Sequence changes in a two-helix minibinder against a GatB/YqeY domain-containing protein

The target is a GatB/YqeY domain-containing protein from a Geminicoccaceae bacterium, and the sequence shown may be one domain of it. The binder is a minibinder of 63 residues that meets the target with two helices.

Target sequence: MKQALVEAGERGDECAVATLSLVLTALADRDQAAGEAGRHQGLDDESIEDLIATMIDQRVVEINRCESMARLDQAAQEADEMAVLQQFLPPKMTSAEIDDAVDAVIDEVGARKLKDIGRVIATLKERYPGRMDFARAKRHSCERLSGPHREGH

Starting binder sequence: MSISEKLREMIIEQIIIQLQQIIGLIKKGEDEENIRKIKKKLEKIIFLLKLLIELERMEKKEQ

Predicted complex (target, then binder):
């Protein structure tokens, strides 16, 4: 029984090492290309986040392809790699989660007009730092506060 | 904590895990299978150390 746990742990370790290697290789390639173009070379959080998000998106596409072809072992491997990548990013809210949070804050603070948008967005930034696309939150807030009725769920 | 710091911590954590597993293999004895496993883990640690060096070089270029 303990042998199966040891083997699963070793498989997870290999996935983690391989995924870390891919991230560092891709970062080094981007850094080299930027240096050759004469631009400022940076390993800032935004650049790393963009790279990791791209790598996650690639895995989502590949998972969908593997599942459509009934290659479930391959899809599971891609999902394991994606899980390692997601550890570097804060959990991002989906569009539905953003819209729900905006609606809740609008009701909570009693926002009724477009002039209240600043207050709504400020509240959202306090509650969901780094987890929400605030451009979308602002668009949804405008939609809610500019209509003739405050209906919409 | 920055994403580069998170990357560094995960690499270091993996090195520590491999070292702990090597210590466990040494306690089990020195048969040829255990020695082979130890060698593989040492090679993985060296690889992880090279990743740390590369990460540090990229961080220094940012400044």
């Amino acid at each position: 029984m303990k042998q199966a746990l040891v083997e699963a742990g070793e498989r997870g370790d290999e996935c983690a090492v391989a995924t870390l290697s891919l991230v560092l290789t891709a970062l080094a390639d981007r850094d080299q290309a930027a240096g050759e173009a004469g631009r400022h070379q940076g390993l800032d959080d935004e650049s790393i986040e963009d790279l990791i998000a791209t790598m996650i998106d690639q895995r989502v596409v590949e998972i969908n392809r593997c599942e459509s072809m009934a290659r479930l072992d391959q899809a599971a491997q891609e999902a394991d790699e994606m899980a390692v990548l997601q550890q570097f990013l804060p959990p991002k809210m989906t569009s539905a989660e953003i819209d729900d949070a905006v609606d809740a804050v609008i009701d909570e603070v009693g926002a009724r007009k477009l002039k209240d948008i600043g207050r709504v967005i400020a509240t959202l930034k306090e509650r969901y730092p780094g987890r929400m696309d605030f451009a979308r939150a602002k668009r949804h807030s405008c939609e809610r506060l500019s209509g003739p009725h405050r209906e919409g769920h | 904590m920055s994403i580069s710091e998170k990357l560094r911590e995960m690499i270091i954590e993996q090195i520590i895990i491999q070292l702990q597993q090597i210590i466990g293999l040494i306690k089990k004895g020195e048969d040829e299978e255990n020695i082979r496993k130890i060698k593989k883990k040492l090679e993985k640690i060296i690889f992880l150390l090279k990743l740390l060096i590369e990460l540090e070089r990229m961080e220094k270029k940012e400044q």

The site on the target is mostly helical. Its hydrophobic part includes Val17, Leu20, Val23, Leu24, Leu27, Ile48 and Phe88, with Leu43 in a loop. Acidic residues, among them Asp13, Glu14, Asp31, Asp45 and Glu49, lie among and around these. The structures are computed models, and the verdicts of better or worse likewise come from predictions about the interface, not from measured affinities. The starting design is the first reference. A variant becomes the new reference only if it is predicted to bind better; otherwise the next step returns to the same reference.

The first step is the replacement Met58 to Ala in the binder's second helix. Met58 packs against target residues Leu27, Ala28, Asp31 and Leu43. Under Met58 to Ala, binding to the target is predicted to be worse. The model gives no reliable placement for Ala58. A likely reason is size: alanine is too small to replace the hydrophobic contact that methionine makes.

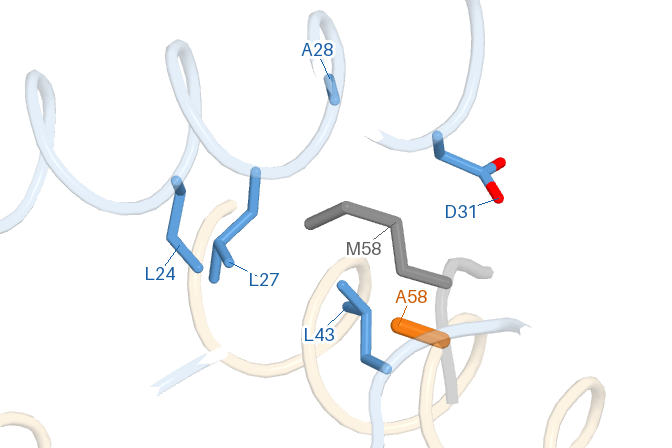
Binder replacement Met58 to Ala near target residues Leu24, Leu27, Ala28, Asp31 and Leu43, with the old side chain in gray, the new one in orange and the target's residues in blue. These views use one predicted model apiece and draw its polar contacts as dashes; a bond that most other predictions lack is treated as absent in the text.

The second step combines three replacements in the first helix: Lys6 to Leu, Leu7 to Gln and Ile11 to Phe. In the reference, Lys6 lies against target Phe88, Leu7 against Val23 and Phe88, and Ile11 against Leu20. The predicted call is that the trio reduces binding. None of the new side chains is placed with confidence. Polar glutamine probably suits the hydrophobic surroundings of position 7 poorly, but the three effects cannot be separated.

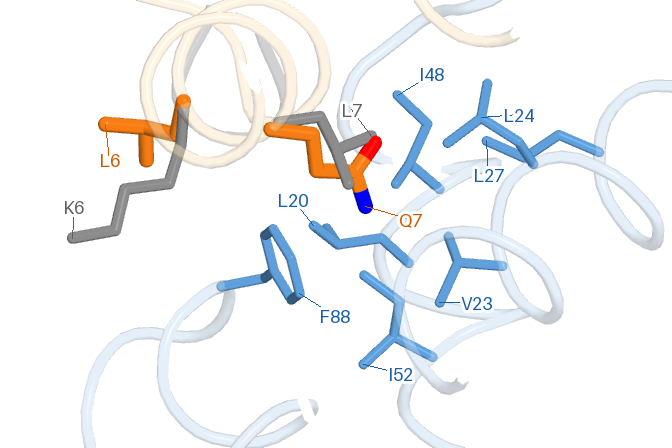
Binder replacements Leu7 to Gln and Lys6 to Leu, laid onto the earlier design's pose, near target residues Leu20, Val23, Leu24, Leu27, Ile48, Ile52 and Phe88.

The third step pairs Gln21 to Lys with Glu54 to Tyr. Gln21 hydrogen-bonds to target Asp13, while Glu54 makes only marginal contact with Ala28. In the double variant, the bond with the target is predicted to be weaker than in the reference. Neither new side chain has a dependable position. Lysine's positive charge should not in itself be unwelcome near an aspartate, so the contacts leave the result unexplained.

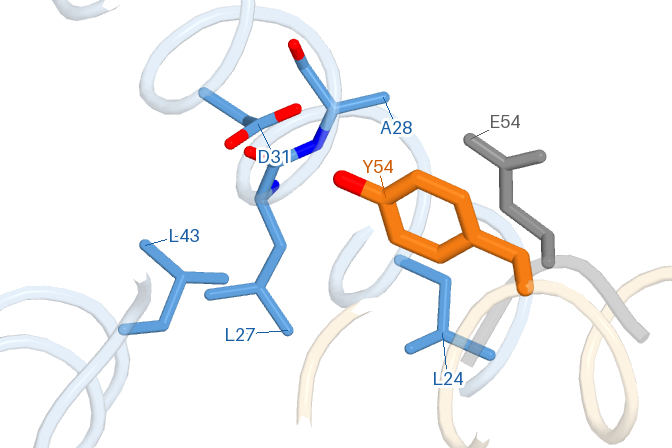
Binder replacement Glu54 to Tyr near target residues Leu24, Leu27, Ala28, Asp31 and Leu43.

The fourth step joins Lys6 to Met, Leu7 to Met and Lys44 to Arg. Lys6 and Leu7 have the contacts already described; Lys44 forms a salt bridge with target Glu14 and packs on Val17. Judged against the reference, the effect of the three on binding is predicted to be neutral. Met6 keeps Phe88, Met7 reaches Leu20, Leu24 and Phe88, and Arg44 stays against Glu14 without the salt bridge. Elsewhere, Ile3 gains Phe88 and Ile11 loses Leu20. The replacements probably balance because each keeps the broad character of the original, hydrophobic at 7 and basic at 44.

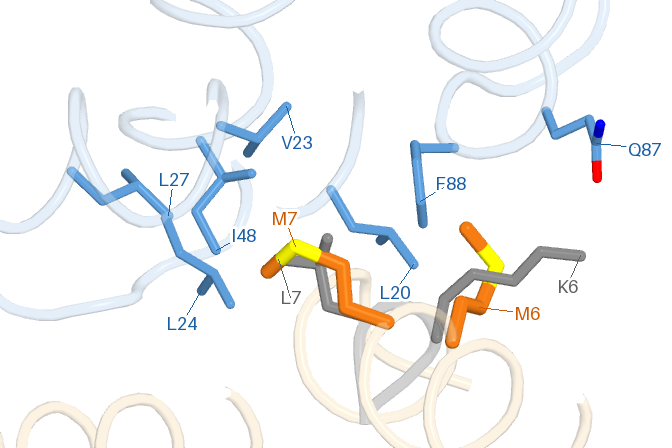
Binder replacements Leu7 to Met and Lys6 to Met near target residues Leu20, Val23, Leu24, Leu27, Ile48, Gln87 and Phe88.

The fifth step makes Leu7 to Arg, Lys44 to Phe and Glu54 to Ala together. The reference side chains are the hydrophobic Leu7 on Val23 and Phe88, the basic Lys44 at Glu14 and Val17, and Glu54 at the margin near Ala28. The expected consequence is weakened binding. No new side chain is confidently placed. Putting a charge at hydrophobic position 7 and removing one opposite Glu14 are both plausible causes, though the variant cannot tell them apart.

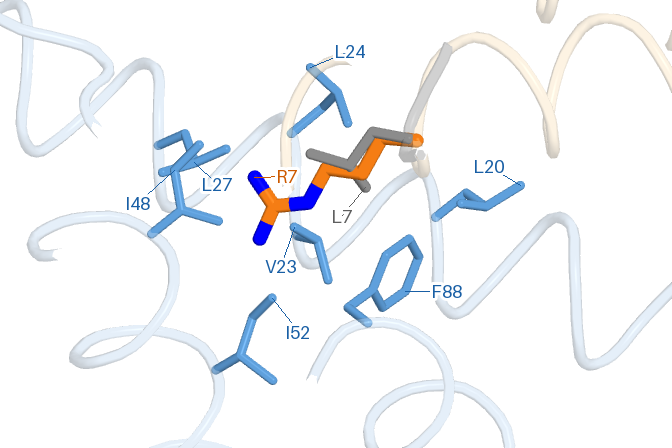
Binder replacement Leu7 to Arg, laid onto the earlier design's pose, near target residues Leu20, Val23, Leu24, Leu27, Ile48, Ile52 and Phe88.

The sixth step is Lys61 to Ala alone. Lys61, near the end of the second helix, forms a salt bridge with target Asp31. When compared with the reference, the replacement is predicted to produce equivalent binding. Ala61 has no trustworthy placement and no charge to offer Asp31, which suggests that this salt bridge contributes little to the predicted binding.

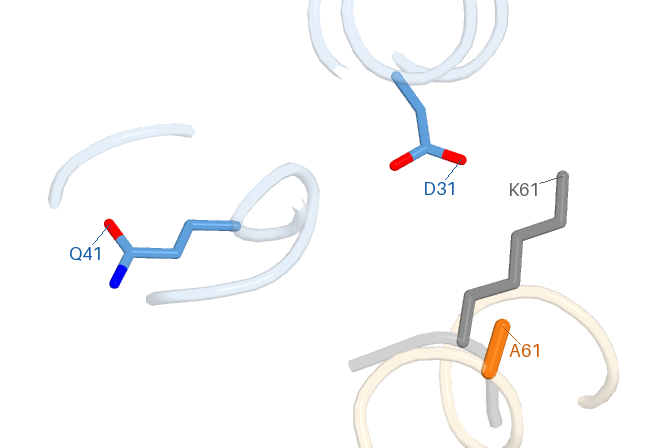
Binder replacement Lys61 to Ala near target residues Asp31 and Gln41.

The seventh step combines Lys6 to Leu, Leu48 to Lys and Glu62 to Tyr. Lys6 packs on target Phe88, Leu48 on Val17 and Glu62 on Leu43. Under these replacements, binding to the target is predicted to be worse. The new side chains are all without a reliable pose. A charged lysine in place of leucine beside Val17 is a reasonable suspect, but the other two changes may share the cost.

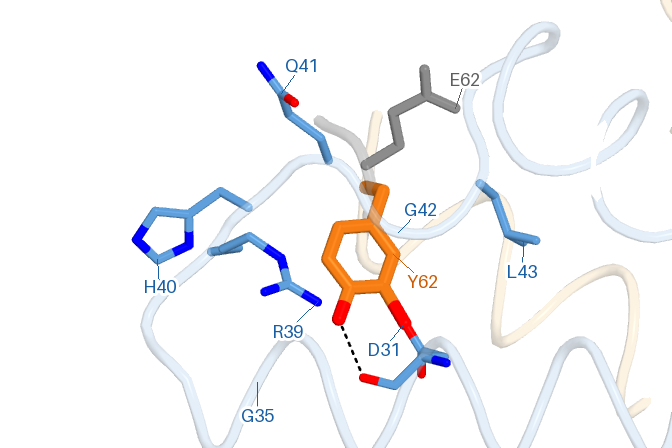
Binder replacement Glu62 to Tyr near target residues Asp31, Gly35, Arg39, His40, Gln41, Gly42 and Leu43.

The eighth step is Met10 to Tyr in the first helix. Met10 packs on target Leu20, Gln87 and Phe88. The predicted call is that this single replacement enhances binding, and by a large margin. Tyr10 keeps all three contacts and adds Ala16 and Val84; Gln14 also gains Ala16, while Glu59 loses Leu43. The larger aromatic side chain probably covers more of this mainly hydrophobic patch. The variant becomes the reference.

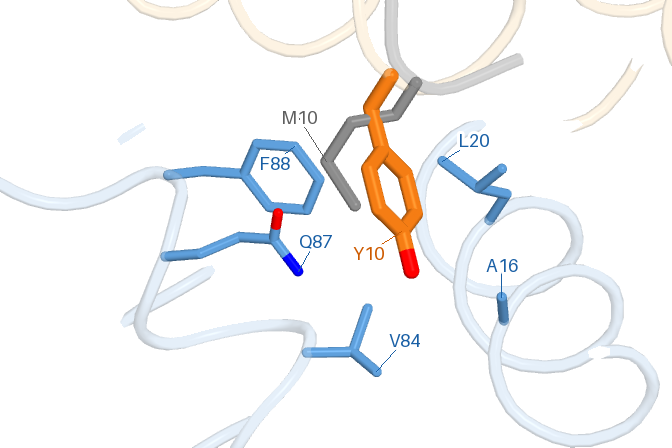
Binder replacement Met10 to Tyr near target residues Ala16, Leu20, Val84, Gln87 and Phe88.

The ninth step is Leu48 to Phe, again at the position that faces target Val17. In the Phe48 variant, the bond with the target is predicted to be weaker than in the reference. Yet Phe48 touches both Val17 and Leu20, and Lys44 gains a salt bridge with Asp13; the only listed loss is Lys61's packing on Asp31. The contacts therefore do not explain the decline, though the bulkier ring may fit less well than leucine.

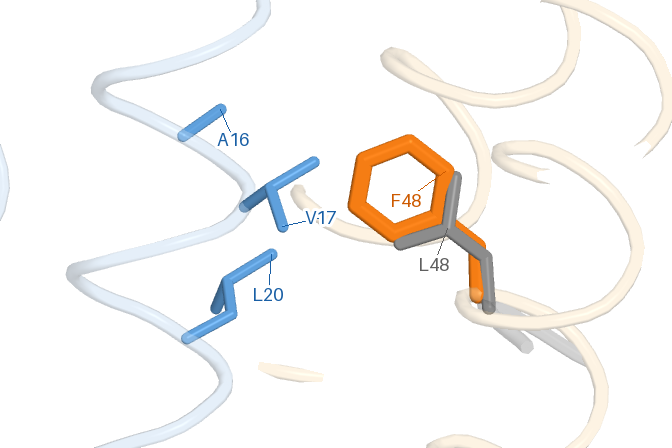
Binder replacement Leu48 to Phe near target residues Ala16, Val17 and Leu20.

The tenth step brings together Ile3 to Leu, Leu48 to Met and Arg57 to His. Ile3 packs on target Asp45, Ile48 and Glu49, and its backbone hydrogen-bonds to Asp45; Leu48 packs on Val17, and Arg57 lies at the fringe of Asp31. Judged against the reference, the effect on binding is predicted to be a large reduction. No new side chain is placed with confidence. Leucine and methionine are both hydrophobic, so loss of polarity or charge is no explanation at 3 or 48, and the cause stays open.

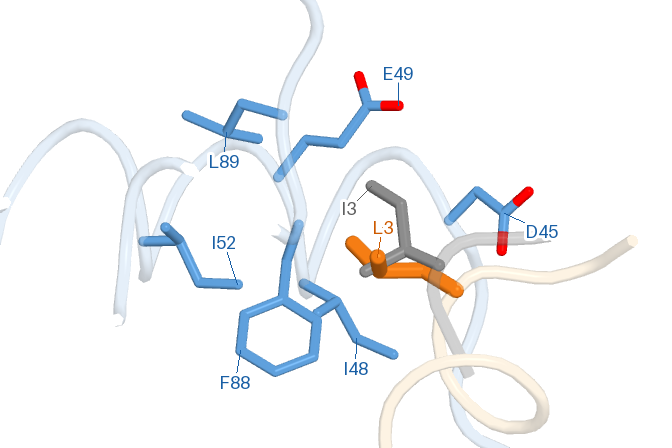
Binder replacement Ile3 to Leu near target residues Asp45, Ile48, Glu49, Ile52, Phe88 and Leu89.

The eleventh step is Lys37 to Arg. Lys37 has no lasting contact with the target. The expected consequence is preserved binding. Arg37 only grazes target Glu10, and because the positive charge is unchanged, a small effect is unsurprising.

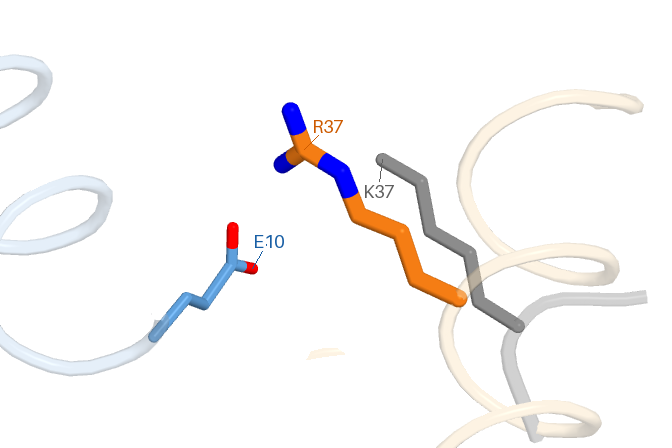
Binder replacement Lys37 to Arg near target residue Glu10.

The twelfth step is Lys61 to Ser. In the current reference, Lys61 packs on target Asp31 and forms a salt bridge with it. The replacement is predicted to produce binding equivalent to the reference's. Ser61 is left with a slight touch on Asp31, while Glu59 gains Leu43. As with alanine, losing the charge here seems to cost little.

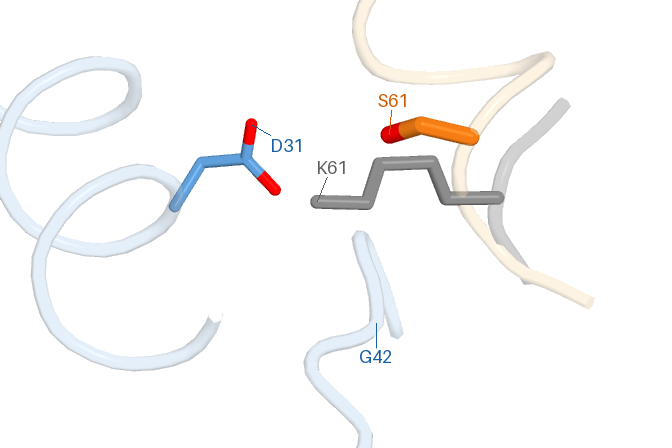
Binder replacement Lys61 to Ser near target residues Asp31 and Gly42.

The thirteenth step is Gln14 to Val in the first helix, where Gln14 packs on target Ala16. Under Gln14 to Val, binding to the target is predicted to be unaffected. Val14 makes light contact with Ala16 and Val17. The position apparently tolerates either a polar or a hydrophobic side chain.

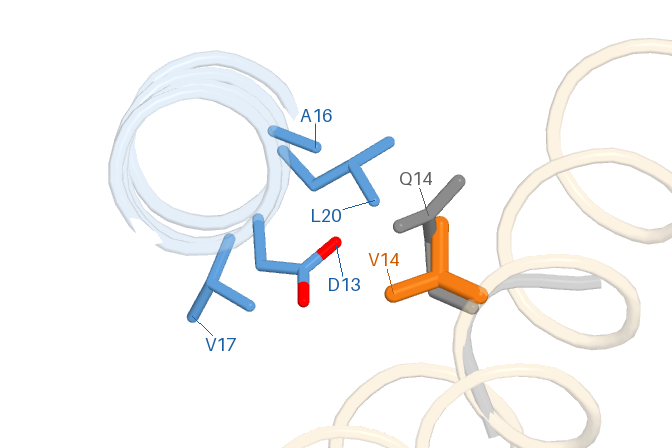
Binder replacement Gln14 to Val near target residues Asp13, Ala16, Val17 and Leu20.

The fourteenth step pairs Leu7 to Ile with Phe47 to His. Leu7 lies on target Val23 and Phe88, and Phe47 packs on Val17 and Ser21. The predicted call is that the pair enhances binding. Ile7 retains Phe88 but not Val23, whereas His47 retains Val17 and hydrogen-bonds to Ser21. That polar contact, unavailable to phenylalanine's side chain, may help, although the pair does not reveal which replacement matters. This variant is the new reference.

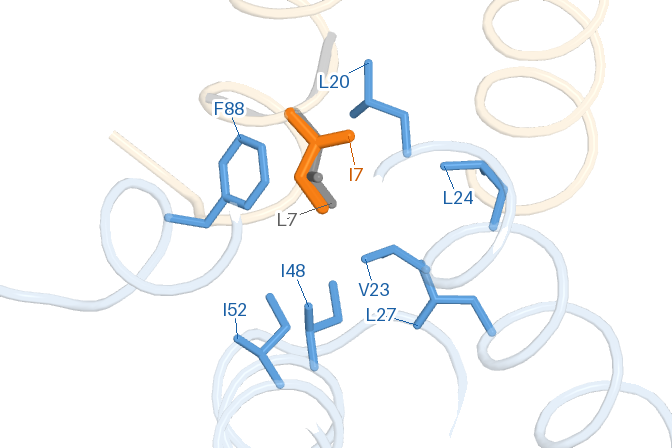
Binder replacement Leu7 to Ile near target residues Leu20, Val23, Leu24, Leu27, Ile48, Ile52 and Phe88.

The fifteenth step is Lys61 to Arg, at the residue that bridges to target Asp31. In the Arg61 variant, the bond with the target is predicted to be as strong as in the reference. Arg61 shows no persistent contact, even though its charge is retained. This agrees with the small effects of alanine and serine at the same position.

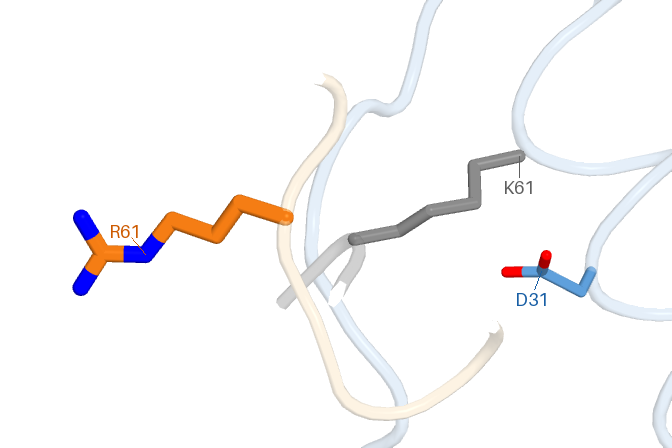
Binder replacement Lys61 to Arg near target residue Asp31.

The sixteenth step combines Leu49 to Gln, Lys61 to Arg and Glu62 to Ala. Leu49 has no stable target contact, Lys61 bridges to Asp31, and the side chain of Glu62 hydrogen-bonds to the backbone of target Gly42 and Leu43 while packing on Gly42. Judged against the reference, the effect on binding is predicted to be an improvement. Gln49 still makes no steady contact, Arg61 holds the salt bridge, and Ala62 only skims His40 and Leu43. These contacts do not account for the gain. Since Lys61 to Arg alone is neutral, the benefit probably needs at least one of the other two replacements. The triple variant becomes the reference.

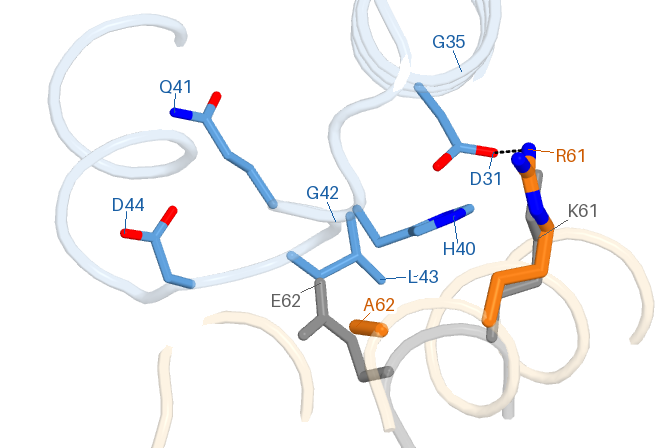
Binder replacements Glu62 to Ala and Lys61 to Arg near target residues Asp31, Gly35, His40, Gln41, Gly42, Leu43 and Asp44.

The seventeenth step joins Ile11 to Leu, Leu19 to Ser and Lys28 to Glu. Ile11 packs on target Leu20; Leu19 and Lys28 have no steady target contact. The expected consequence is greatly weakened binding. Leu11 makes only faint contact with Leu20 and Leu24, and the other two new residues make none that lasts. Elsewhere, Tyr10 loses Val84, His47 its hydrogen bond to Ser21, and Leu51 its packing on Leu20. The interface seems to loosen broadly, but no single replacement can be blamed.

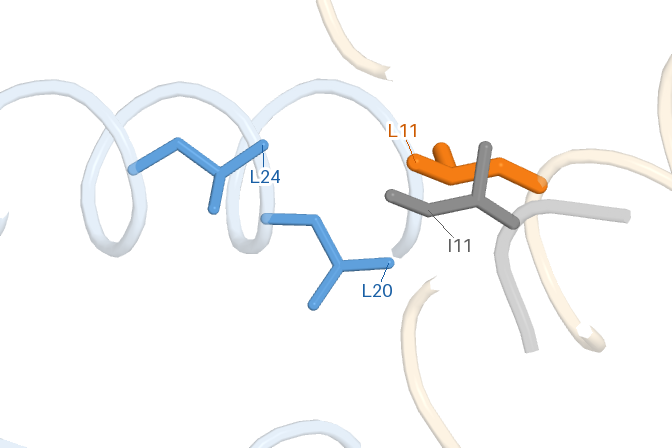
Binder replacement Ile11 to Leu near target residues Leu20 and Leu24.

The eighteenth step is Ser4 to Met, near the start of the first helix, where Ser4 merely brushes target Asp45 and Ile48. The replacement is predicted to produce binding equivalent to the reference's. Met4 packs on Leu43 and Ile48, but Met58 and Glu59 both lose Leu43. The new hydrophobic contact may simply be offset by those losses.

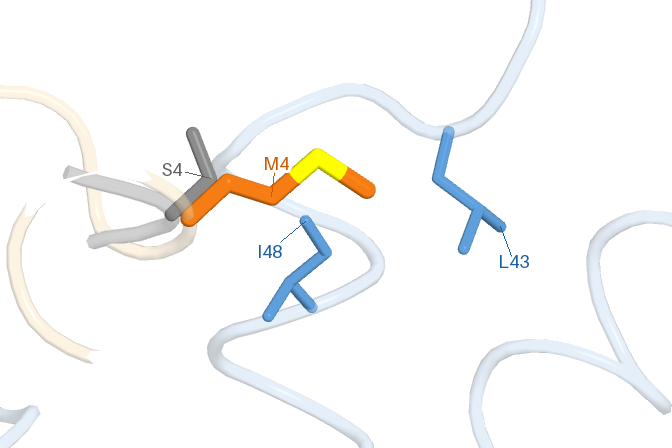
Binder replacement Ser4 to Met near target residues Leu43 and Ile48.

The overall best is thus the variant from the sixteenth step, which carries Leu7 to Ile, Met10 to Tyr, Phe47 to His, Leu49 to Gln, Lys61 to Arg and Glu62 to Ala. It is predicted to bind far better than the starting design.

Final binder sequence: MSISEKIREYIIEQIIIQLQQIIGLIKKGEDEENIRKIKKKLEKIIHLQKLLIELERMEKRAQ

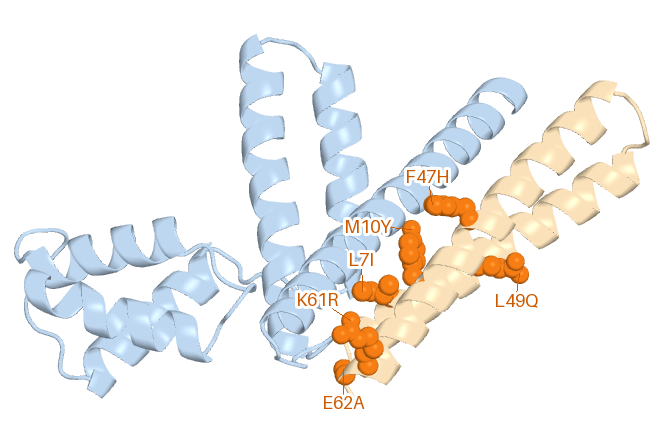
The whole final complex, with the target in pale blue, the binder in pale orange and the side chains that differ from the start shown as orange spheres.

Taken together, the predictions favor a binder that covers the target's hydrophobic surface with well-sized side chains. The clearest lesson is at position 10, where a large aromatic residue, tyrosine, meets Ala16, Leu20, Val84, Gln87 and Phe88. Position 58 favors a long hydrophobic side chain such as methionine against Leu27, Ala28 and Leu43, and shrinking it to alanine is unfavorable. Leucine is the best choice tried at 48, beside Val17: phenylalanine alone is worse, and lysine and methionine occur only in losing combinations. Position 7 appears to want an uncharged hydrophobic residue near Phe88, since isoleucine and methionine occur in improved or neutral combinations, and glutamine and arginine in losing ones. Ile3 and Ile11 are prudently kept, though their replacements were never tested alone. Histidine at 47 and alanine at 62 belong to improved combinations, so their own shares remain uncertain. Basic residues suit the acidic rim, as with Lys41 at Asp13 and Arg61 at Asp31, but position 61 also accepts alanine or serine with little predicted change. Positions 4, 14 and 37 are similarly tolerant of the single replacements tried. What the predictions advise against is cutting back Met58, enlarging Leu48 and, with less certainty, placing polar or charged groups against the hydrophobic surface at 7 and 48.